Side-chain changes in a helical minibinder against Ribonuclease P protein component 2

The starting design was a 70-residue minibinder of three helices, modelled lying mainly with its first and third helices against Ribonuclease P protein component 2 from Methanomicrobiales. All structures and binding outcomes described here were computed, with no experimental measurement behind them.

Target sequence: MKPLPPTLRENRRYVLARIRPSTIVADERDWHIAISEAVSSLYGDITAAEIHAGTIRQEGAYLIIRCKRGWEDKLSTALTTVRAVHQTPVHLQAISTSGTIKALKKKIRPVITGDEVTCVINGSDHSGIYYADGNIDLIRRDMKGQEVVFLTKDDMESFHATTTKSDGI

Starting binder sequence: SRLLNVFAKYYHLLGVAKSKAEKEEILRKAKKAMKKVVKEDMKSMSGKERKKLIEQFKLLVKRLEKEVNQ

Here is the predicted structure of the unmutated complex.
Amino acid sequence: MKPLPPTLRENRRYVLARIRPSTIVADERDWHIAISEAVSSLYGDITAAEIHAGTIRQEGAYLIIRCKRGWEDKLSTALTTVRAVHQTPVHLQAISTSGTIKALKKKIRPVITGDEVTCVINGSDHSGIYYADGNIDLIRRDMKGQEVVFLTKDDMESFHATTTKSDGI
Amino acid sequence: SRLLNVFAKYYHLLGVAKSKAEKEEILRKAKKAMKKVVKEDMKSMSGKERKKLIEQFKLLVKRLEKEVNQ
Repeated sequence: MKPLPPTLRENRRYVLARIRPSTIVADERDWHIAISEAVSSLYGDITAAEIHAGTIRQEGAYLIIRCKRGWEDKLSTALTTVRAVHQTPVHLQAISTSGTIKALKKKIRPVITGDEVTCVINGSDHSGIYYADGNIDLIRRDMKGQEVVFLTKDDMESFHATTTKSDGI
Repeated sequence: SRLLNVFAKYYHLLGVAKSKAEKEEILRKAKKAMKKVVKEDMKSMSGKERKKLIEQFKLLVKRLEKEVNQ
């Protein structure tokens, strides 16, 4: 039987997050800044230190983040409040948590493509990318900042949202 | 969690809202949806789990209200 690595005996956990839209790439330092700011903004500096969030790496459209055992739910919540990485708008979707990076990598899935659409929510038009699986990334770009919102088909129904492809078809 | 999923959608939807009126409507809908999820999920929880869920709910509502008031 192989000896357990020290990290399995220590209180470390990992969160797998999907990066939306899938084309965003940033270095580890920029992800660390964005995530640390989100954690501190939501929970304050003392709790942020207890969470001890660290960014392990970006793998394609996914991010793997390390934290202390027992803090993965709070980290996952903070990830959802990230609005940008180095001024690039982003939505981080918490997918899963594990004690090993290997288990999380098994959950990484291929990127699918989508079409540009206009989505109407509450009488307002929003730009977005509509995917074949029925999901959508809404993207806002204006002088106040930039945002990305990931919505499922169920969310679209709940918001009474409608979509029109950008080419009018 | 279900609460976190509902929060995340509305939180980011606030970020793409184009007016204060739209933000206030989104906030109203978010509170309603989040409260429904909390009530449903508490049915299967211990008292300790219920307390943690209520604390999370309050934290997330406060964050949404901050976004509307910015």

The binder's first helix ran along a target helix, with Leu4, Phe7 and Ala8 resting on the surface formed by the target's Ser76, Thr77, Thr80 and Thr81. Further along, the binder's Tyr11 met the target's Thr81 and Arg83, and its His12 lay against target strand residues His91 and Val149. The third helix covered the target's Leu42 and Tyr43 with Leu59 and Arg63, while its Glu67 formed a salt bridge to target Arg83. Each variant was made from the best design at that point, called the working design, and compared with it.

The first variant, Y11A with E22P, was predicted to underperform the starting design by a wide margin. No reliable pose emerged. Alanine removed the ring that had lain on the target's Thr81 and Arg83, while proline replaced a hydrogen-bond partner of target Ser124 and may have strained the binder's second helix. Their effects could not be separated here.

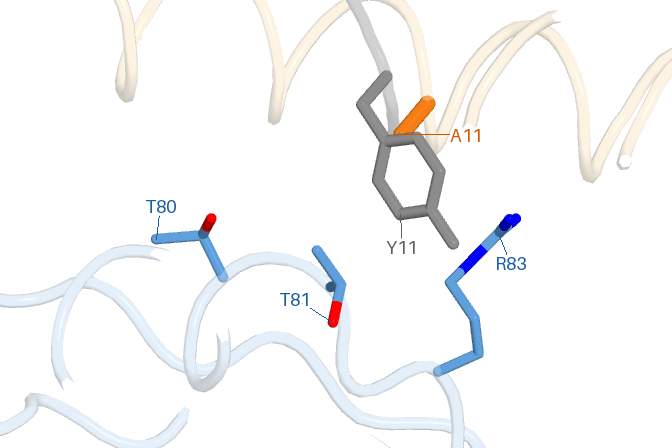
Y11A beside target Thr80, Thr81 and Arg83, with the old side chain gray, the new one orange and target residues blue. Dashes in these pictures mark polar contacts in a single prediction; the description keeps to bonds found in a majority of the models.

F7K lowered the predicted affinity sharply. The binder's Phe7 had rested on target Thr81, and with lysine the complex could not be placed with confidence. A flexible, charged chain was probably a poor substitute for a nonpolar ring against the threonine's methyl group.

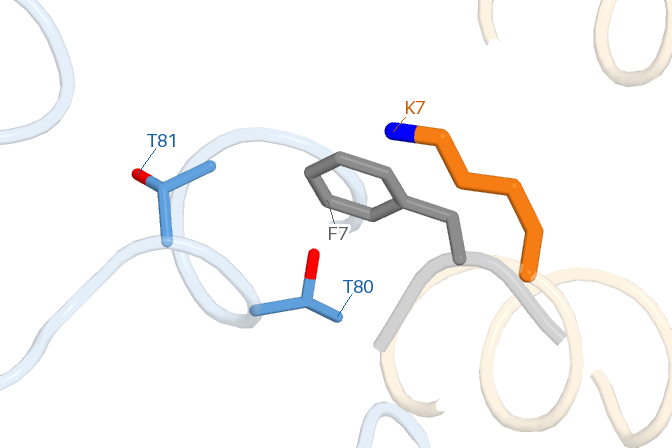
F7K with target Thr80 and Thr81.

A8Q appeared highly beneficial to modelled binding. Alanine had touched only the target's Thr80. Glutamine kept that contact, reached His91, and hydrogen-bonded both to that histidine and to the backbone of target Leu92. Its length and amide group seemed well suited to bridging from the target's helix to the neighbouring strand. This variant became the working design.

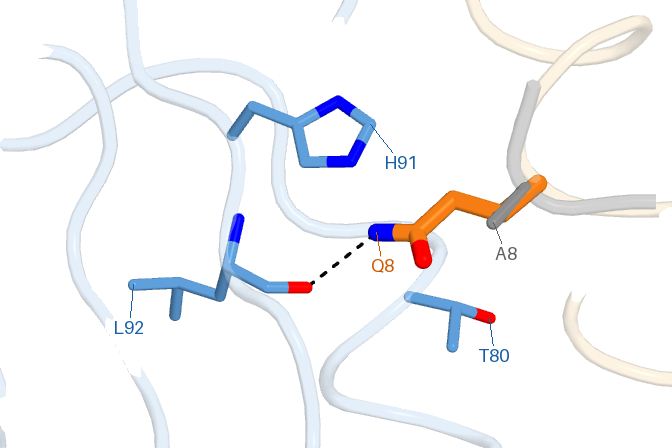
A8Q with target Thr80, His91 and Leu92.

The predicted outcome for Y11D, relative to the working design, was a large loss. Aspartate formed a salt bridge with target Arg83 and retained the backbone hydrogen bond to it, but gave up tyrosine's packing on Thr81 and Arg83. The binder's Arg63 also came close to the like-charged Arg83. Covering this arginine with a ring apparently mattered more than pairing its charge.

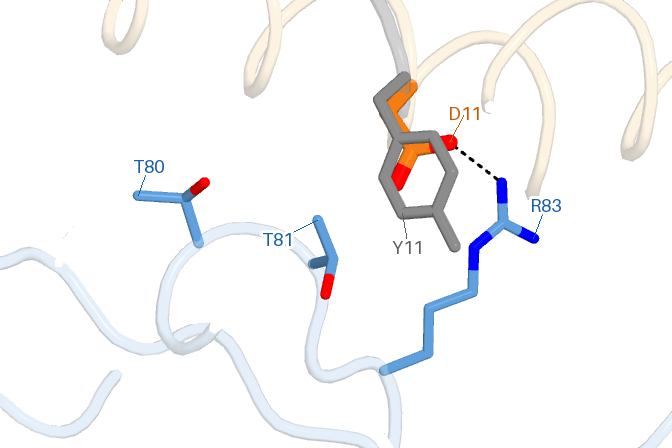
Y11D with target Thr80, Thr81 and Arg83.

The combination L13K, L59V and R63P was predicted to bind more tightly than the working design. Lysine lost leucine's contacts with the target's Val149 and Phe159, while Val59 still rested on target Leu42 and Tyr43, and Pro63 on Leu42. The pose shifted, bringing the binder's Leu60 onto target Thr77. Removing a positive charge near target Arg83 may have helped, but no single mutation could be credited. All three were carried forward.

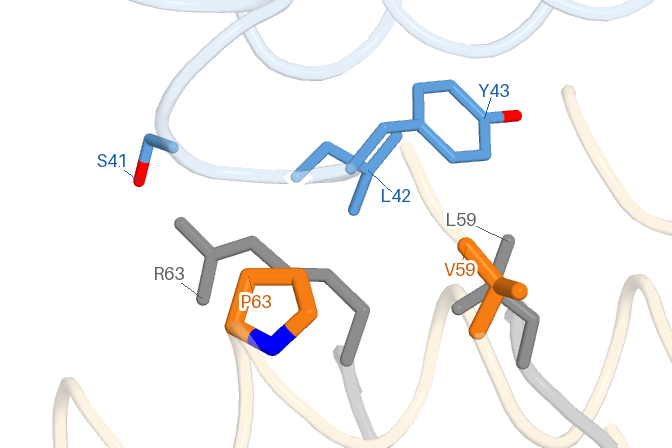
L59V and R63P with target Ser41, Leu42 and Tyr43.

With L14W, V59T and E67D, binding was expected to decrease steeply. The model gave no dependable arrangement of the two proteins. Tryptophan added bulk at a position that had only grazed target Arg83, threonine put a hydroxyl where valine had met target Leu42 and Tyr43, and aspartate shortened the acid paired with Arg83. Any of these could have contributed.

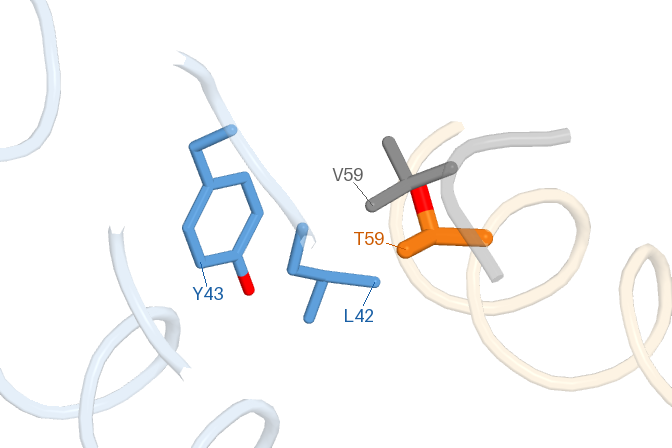
V59T with target Leu42 and Tyr43.

L14W alone was predicted to fall far short of the working design. Like leucine, tryptophan scarcely reached target Arg83, yet the pose moved, and the binder lost the hydrogen bonds from Gln8 to the target's Leu92 backbone and from the Tyr11 backbone to Arg83. This mutation was therefore enough for a large loss without the other two, perhaps by disturbing how the binder's helices fitted together.

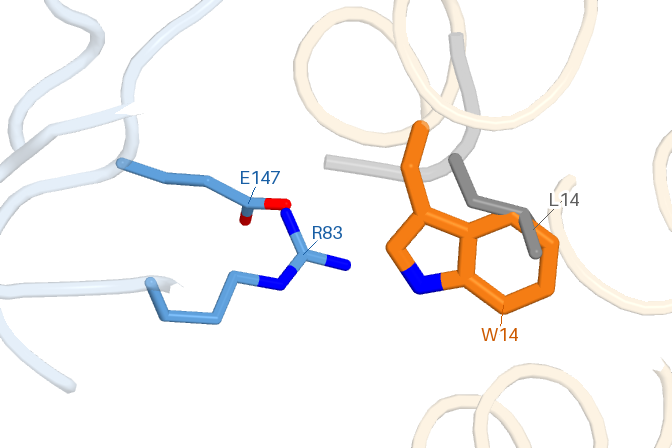
L14W with target Arg83 and Glu147, the old binder laid onto the new pose.

Together, Q8R, Y11H and E67M greatly reduced the computed affinity. Arg8 found a salt bridge with target Asp155 but lost glutamine's contacts with Thr80 and the Leu92 backbone. His11 still lay on target Arg83 but no longer on Thr81, and Met67 could not keep the salt bridge to Arg83. In the shifted pose, the new charge pair apparently did not repay these losses.

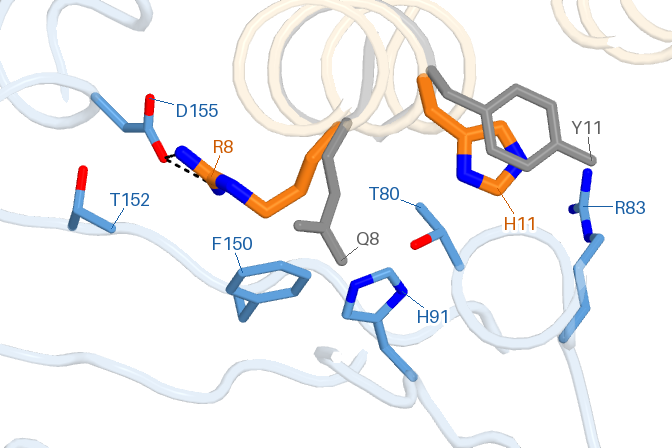
Q8R and Y11H with target Thr80, Arg83, His91 and Asp155, the old binder laid onto the new pose.

L4V with K13R appeared inconsequential for predicted binding. Valine stayed on target Thr80 and exchanged Thr77 for Gln93, while arginine formed a salt bridge with target Asp155 where lysine had made no lasting contact. Either both changes were tolerated or their effects cancelled, and neither was kept.

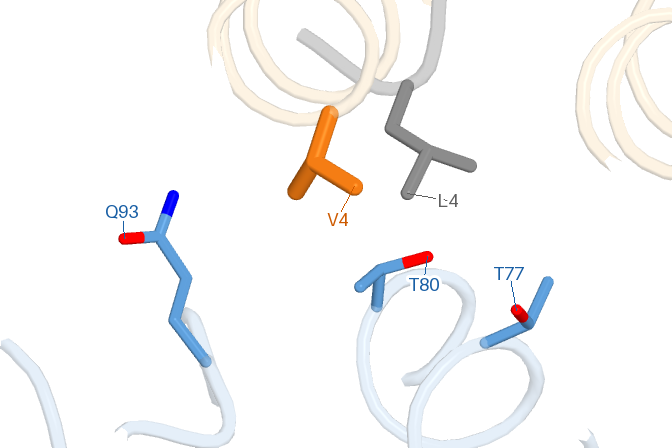
L4V with target Thr77, Thr80 and Gln93.

For L14K, the computed result was a heavy loss. Lysine, too, only brushed target Arg83. The binder moved, gaining hydrogen bonds through Tyr11 and His12 but losing the one from Gln8 to the target's Leu92 backbone. Since both a bulky and a charged replacement displaced the binder, Leu14 probably supported the interface indirectly.

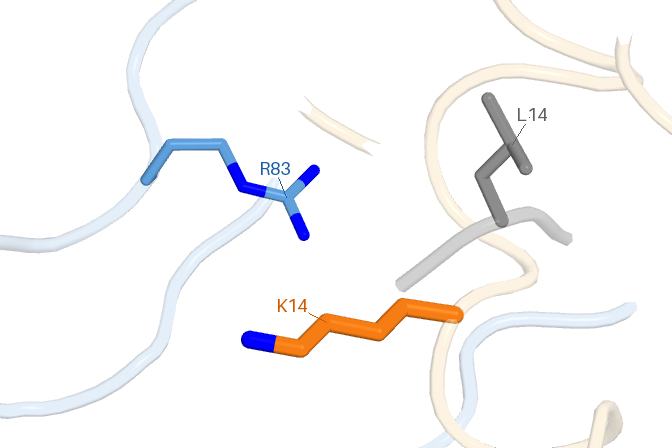
L14K with target Arg83, the old binder laid onto the new pose.

The set Y11S, V16P and L60F was predicted to bind far more loosely than the working design. The binder adopted a different pose altogether. Ser11 left target Thr81 and Arg83 for Tyr43 and Lys74, Pro16 met target Gly70 and Trp71, and Phe60 lost leucine's hold on target Thr77. These new contacts probably reflected displacement from the original site more than any favourable chemistry.

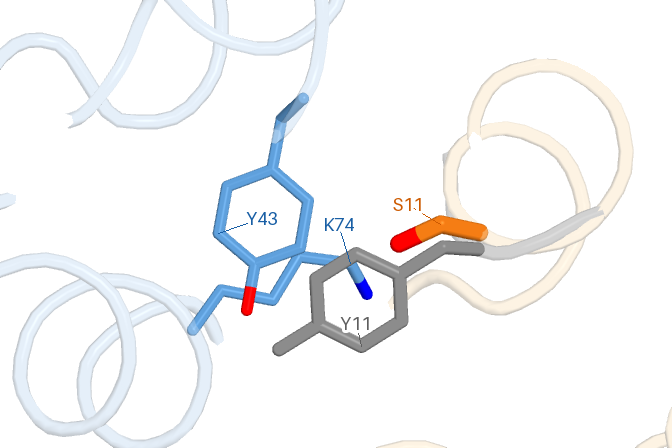
Y11S with target Tyr43 and Lys74, the old binder laid onto the new pose.

Once F7Y, Q56L and K66P were introduced, binding was expected to drop far below that of the working design. No trustworthy pose was obtained. Tyrosine added a hydroxyl to the ring lying on target Thr80 and Thr81, leucine could not make glutamine's hydrogen bond to target Thr77, and proline risked distorting the binder's third helix. The cause remained unresolved among the three.

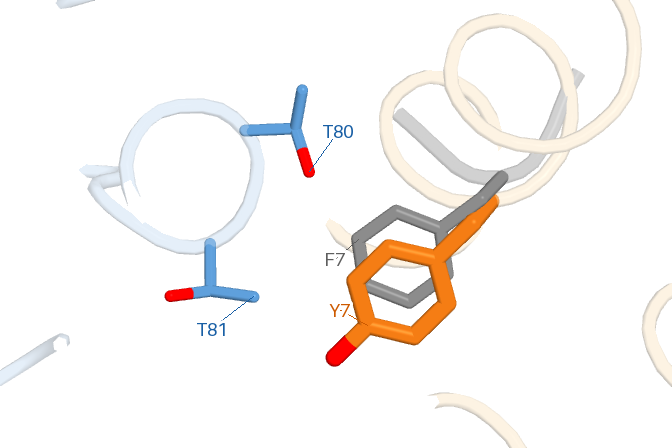
F7Y with target Thr80 and Thr81, the variant laid onto the earlier design's pose.

H12W with L64M was predicted to outperform the working design. His12 had by then only skimmed the target's Arg83 and His91, whereas tryptophan lay against His91, Val149 and Phe150. The binder's Lys13 also gained a salt bridge to target Asp155. Position 64 made no persistent target contact before or after, so the broad indole ring was the likelier source of the gain, although it was not tested alone. Both mutations entered the working design.

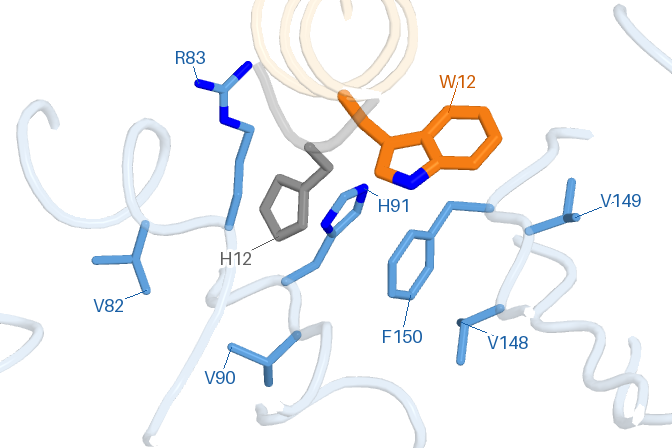
H12W with target Arg83, His91, Val149 and Phe150.

Y11A, now on its own, lowered the modelled affinity greatly. Alanine kept none of tyrosine's contacts with target Thr81 and Arg83. As the pose shifted, the binder's Gln8 lost its bond to the target's Leu92 backbone, and Trp12 left target His91 and Phe150. Tyr11 thus seemed to hold its neighbours in position as well as making contacts itself.

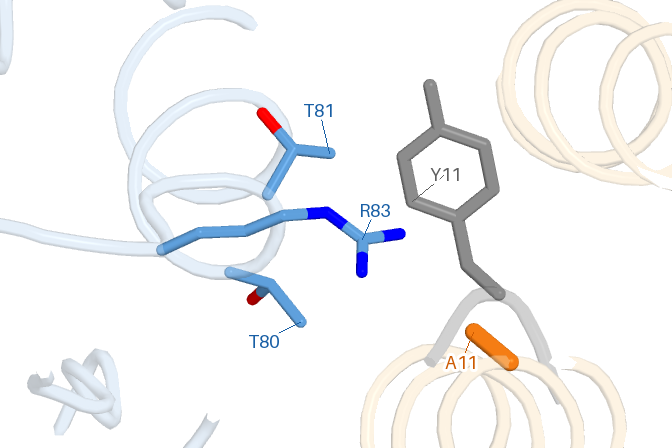
Y11A with target Thr80, Thr81 and Arg83.

W12F, Q56I and E67D together appeared detrimental to predicted binding. Phenylalanine kept the target's Val149 and Phe150 and added Pro89 and Val148, but lost His91. Isoleucine gave up the hydrogen bond to target Thr77, while Asp67 preserved the salt bridge to Arg83. The smaller ring and the missing hydrogen bond were both plausible causes.

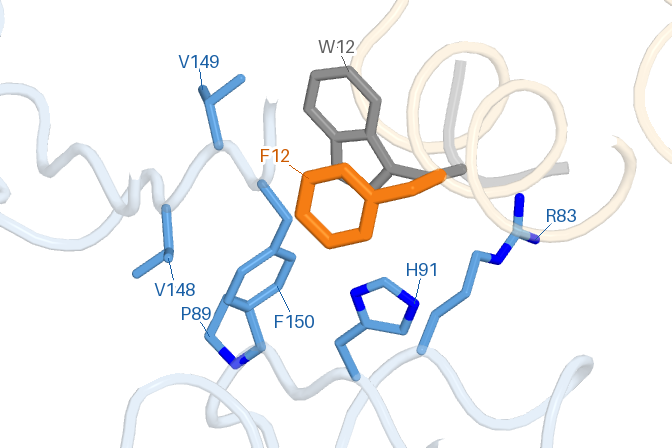
W12F with target His91, Val148, Val149 and Phe150.

The predicted outcome for F7Q was a severe loss. Phenylalanine had covered target Thr80 and Thr81, and with glutamine no convincing pose was found. As a neutral polar residue fared much like lysine, the difficulty probably lay in losing the nonpolar ring rather than in charge alone.

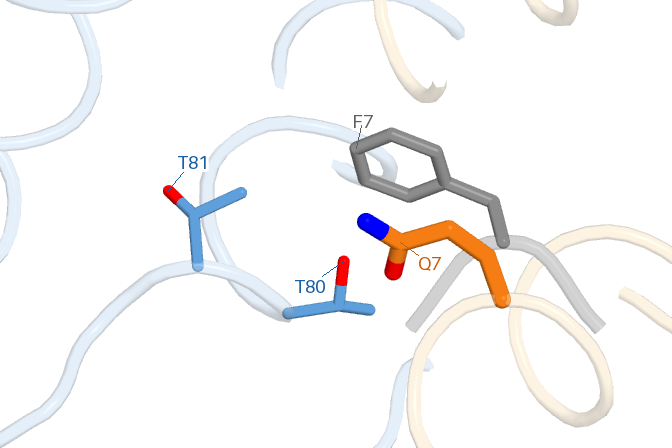
F7Q with target Thr80 and Thr81.

K13H was predicted to bind more loosely than the working design. Histidine exchanged the salt bridge with target Asp155 for packing on Phe159. The pose shifted, and the binder's Trp12 slid from target His91 and Phe150 towards Glu147. A long, basic side chain seemed more compatible with the tryptophan's placement.

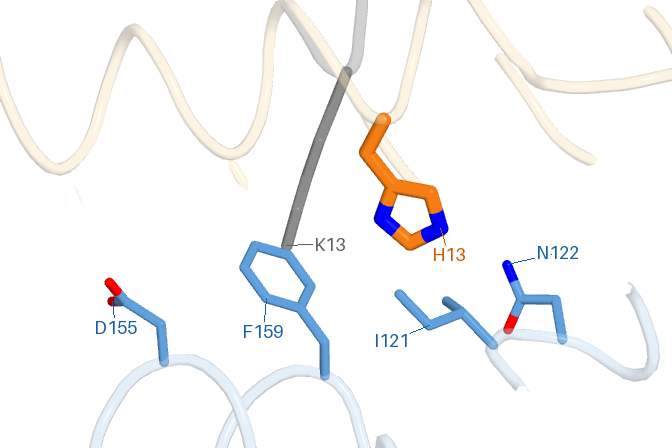
K13H with target Ile121, Asn122, Asp155 and Phe159.

With Q8I and W12M, binding was expected to decrease. Isoleucine touched target Gln93 in place of Thr80 and His91, and had no amide to offer the Leu92 backbone. Methionine retained target His91 and Phe150 but lost Val149, and the binder's Lys52 lost its salt bridge to target Asp73. Nonpolar chains apparently could not replace the amide and ring together.

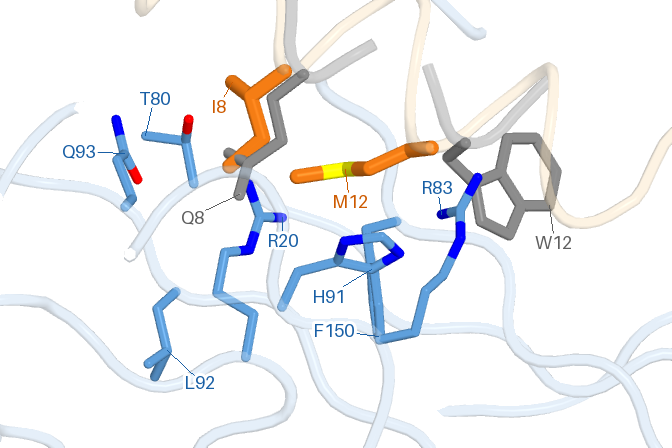
Q8I and W12M with target Thr80, His91, Leu92, Gln93 and Phe150.

G15W was predicted to underperform the working design by a large margin. Glycine had hardly touched target Arg83, whereas tryptophan pressed against Arg83 and Pro89. The binder shifted, losing the Tyr11 backbone bond to Arg83 and the Lys13 salt bridge to target Asp155. The added bulk probably pushed the first helix out of place.

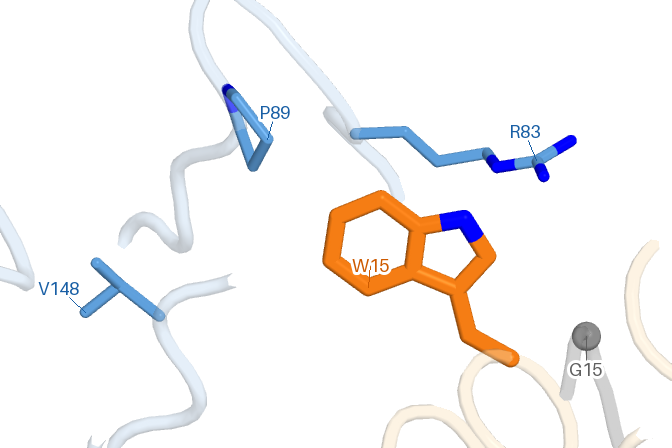
G15W with target Arg83, Pro89 and Val148.

The best design overall therefore carried A8Q, H12W, L13K, L59V, R63P and L64M. Its interface was modelled with confidence, and it was predicted to bind far better than the starting design.

Final binder sequence: SRLLNVFQKYYWKLGVAKSKAEKEEILRKAKKAMKKVVKEDMKSMSGKERKKLIEQFKVLVKPMEKEVNQ

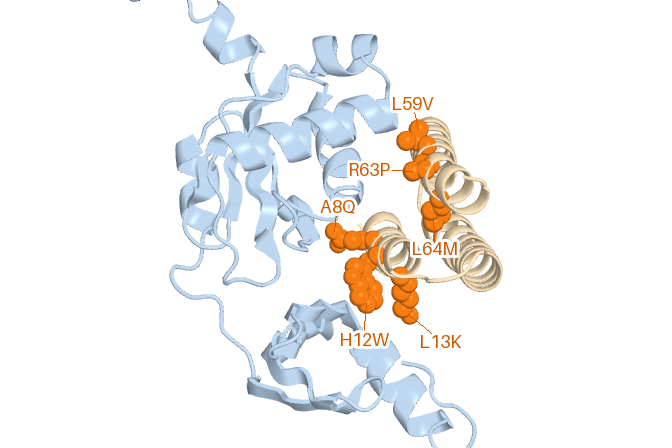
The final complex, with the target pale blue, the binder pale orange and side chains that differ from the start as orange spheres.

For this target, the predictions favoured an interface carried chiefly by the binder's first helix: phenylalanine at position 7 on target Thr80 and Thr81, glutamine at 8 reaching the Leu92 backbone, and tyrosine at 11 covering Thr81 and Arg83. With less direct evidence, they favoured tryptophan at 12 across target His91, Val149 and Phe150, and a long basic residue at 13 near Asp155. The third helix supplied compact nonpolar residues at 59 and 63 for the target's Leu42 and Tyr43 patch, a hydrogen-bonding residue at 56 for Thr77 and an acid at 67 for Arg83, though none was tested singly. The predictions argued against polar replacements for Phe7, small residues at 11, bulk or positive charge at 14, and a large ring at 15, and against new contacts that came at the price of dislodging Gln8, Tyr11 or Trp12.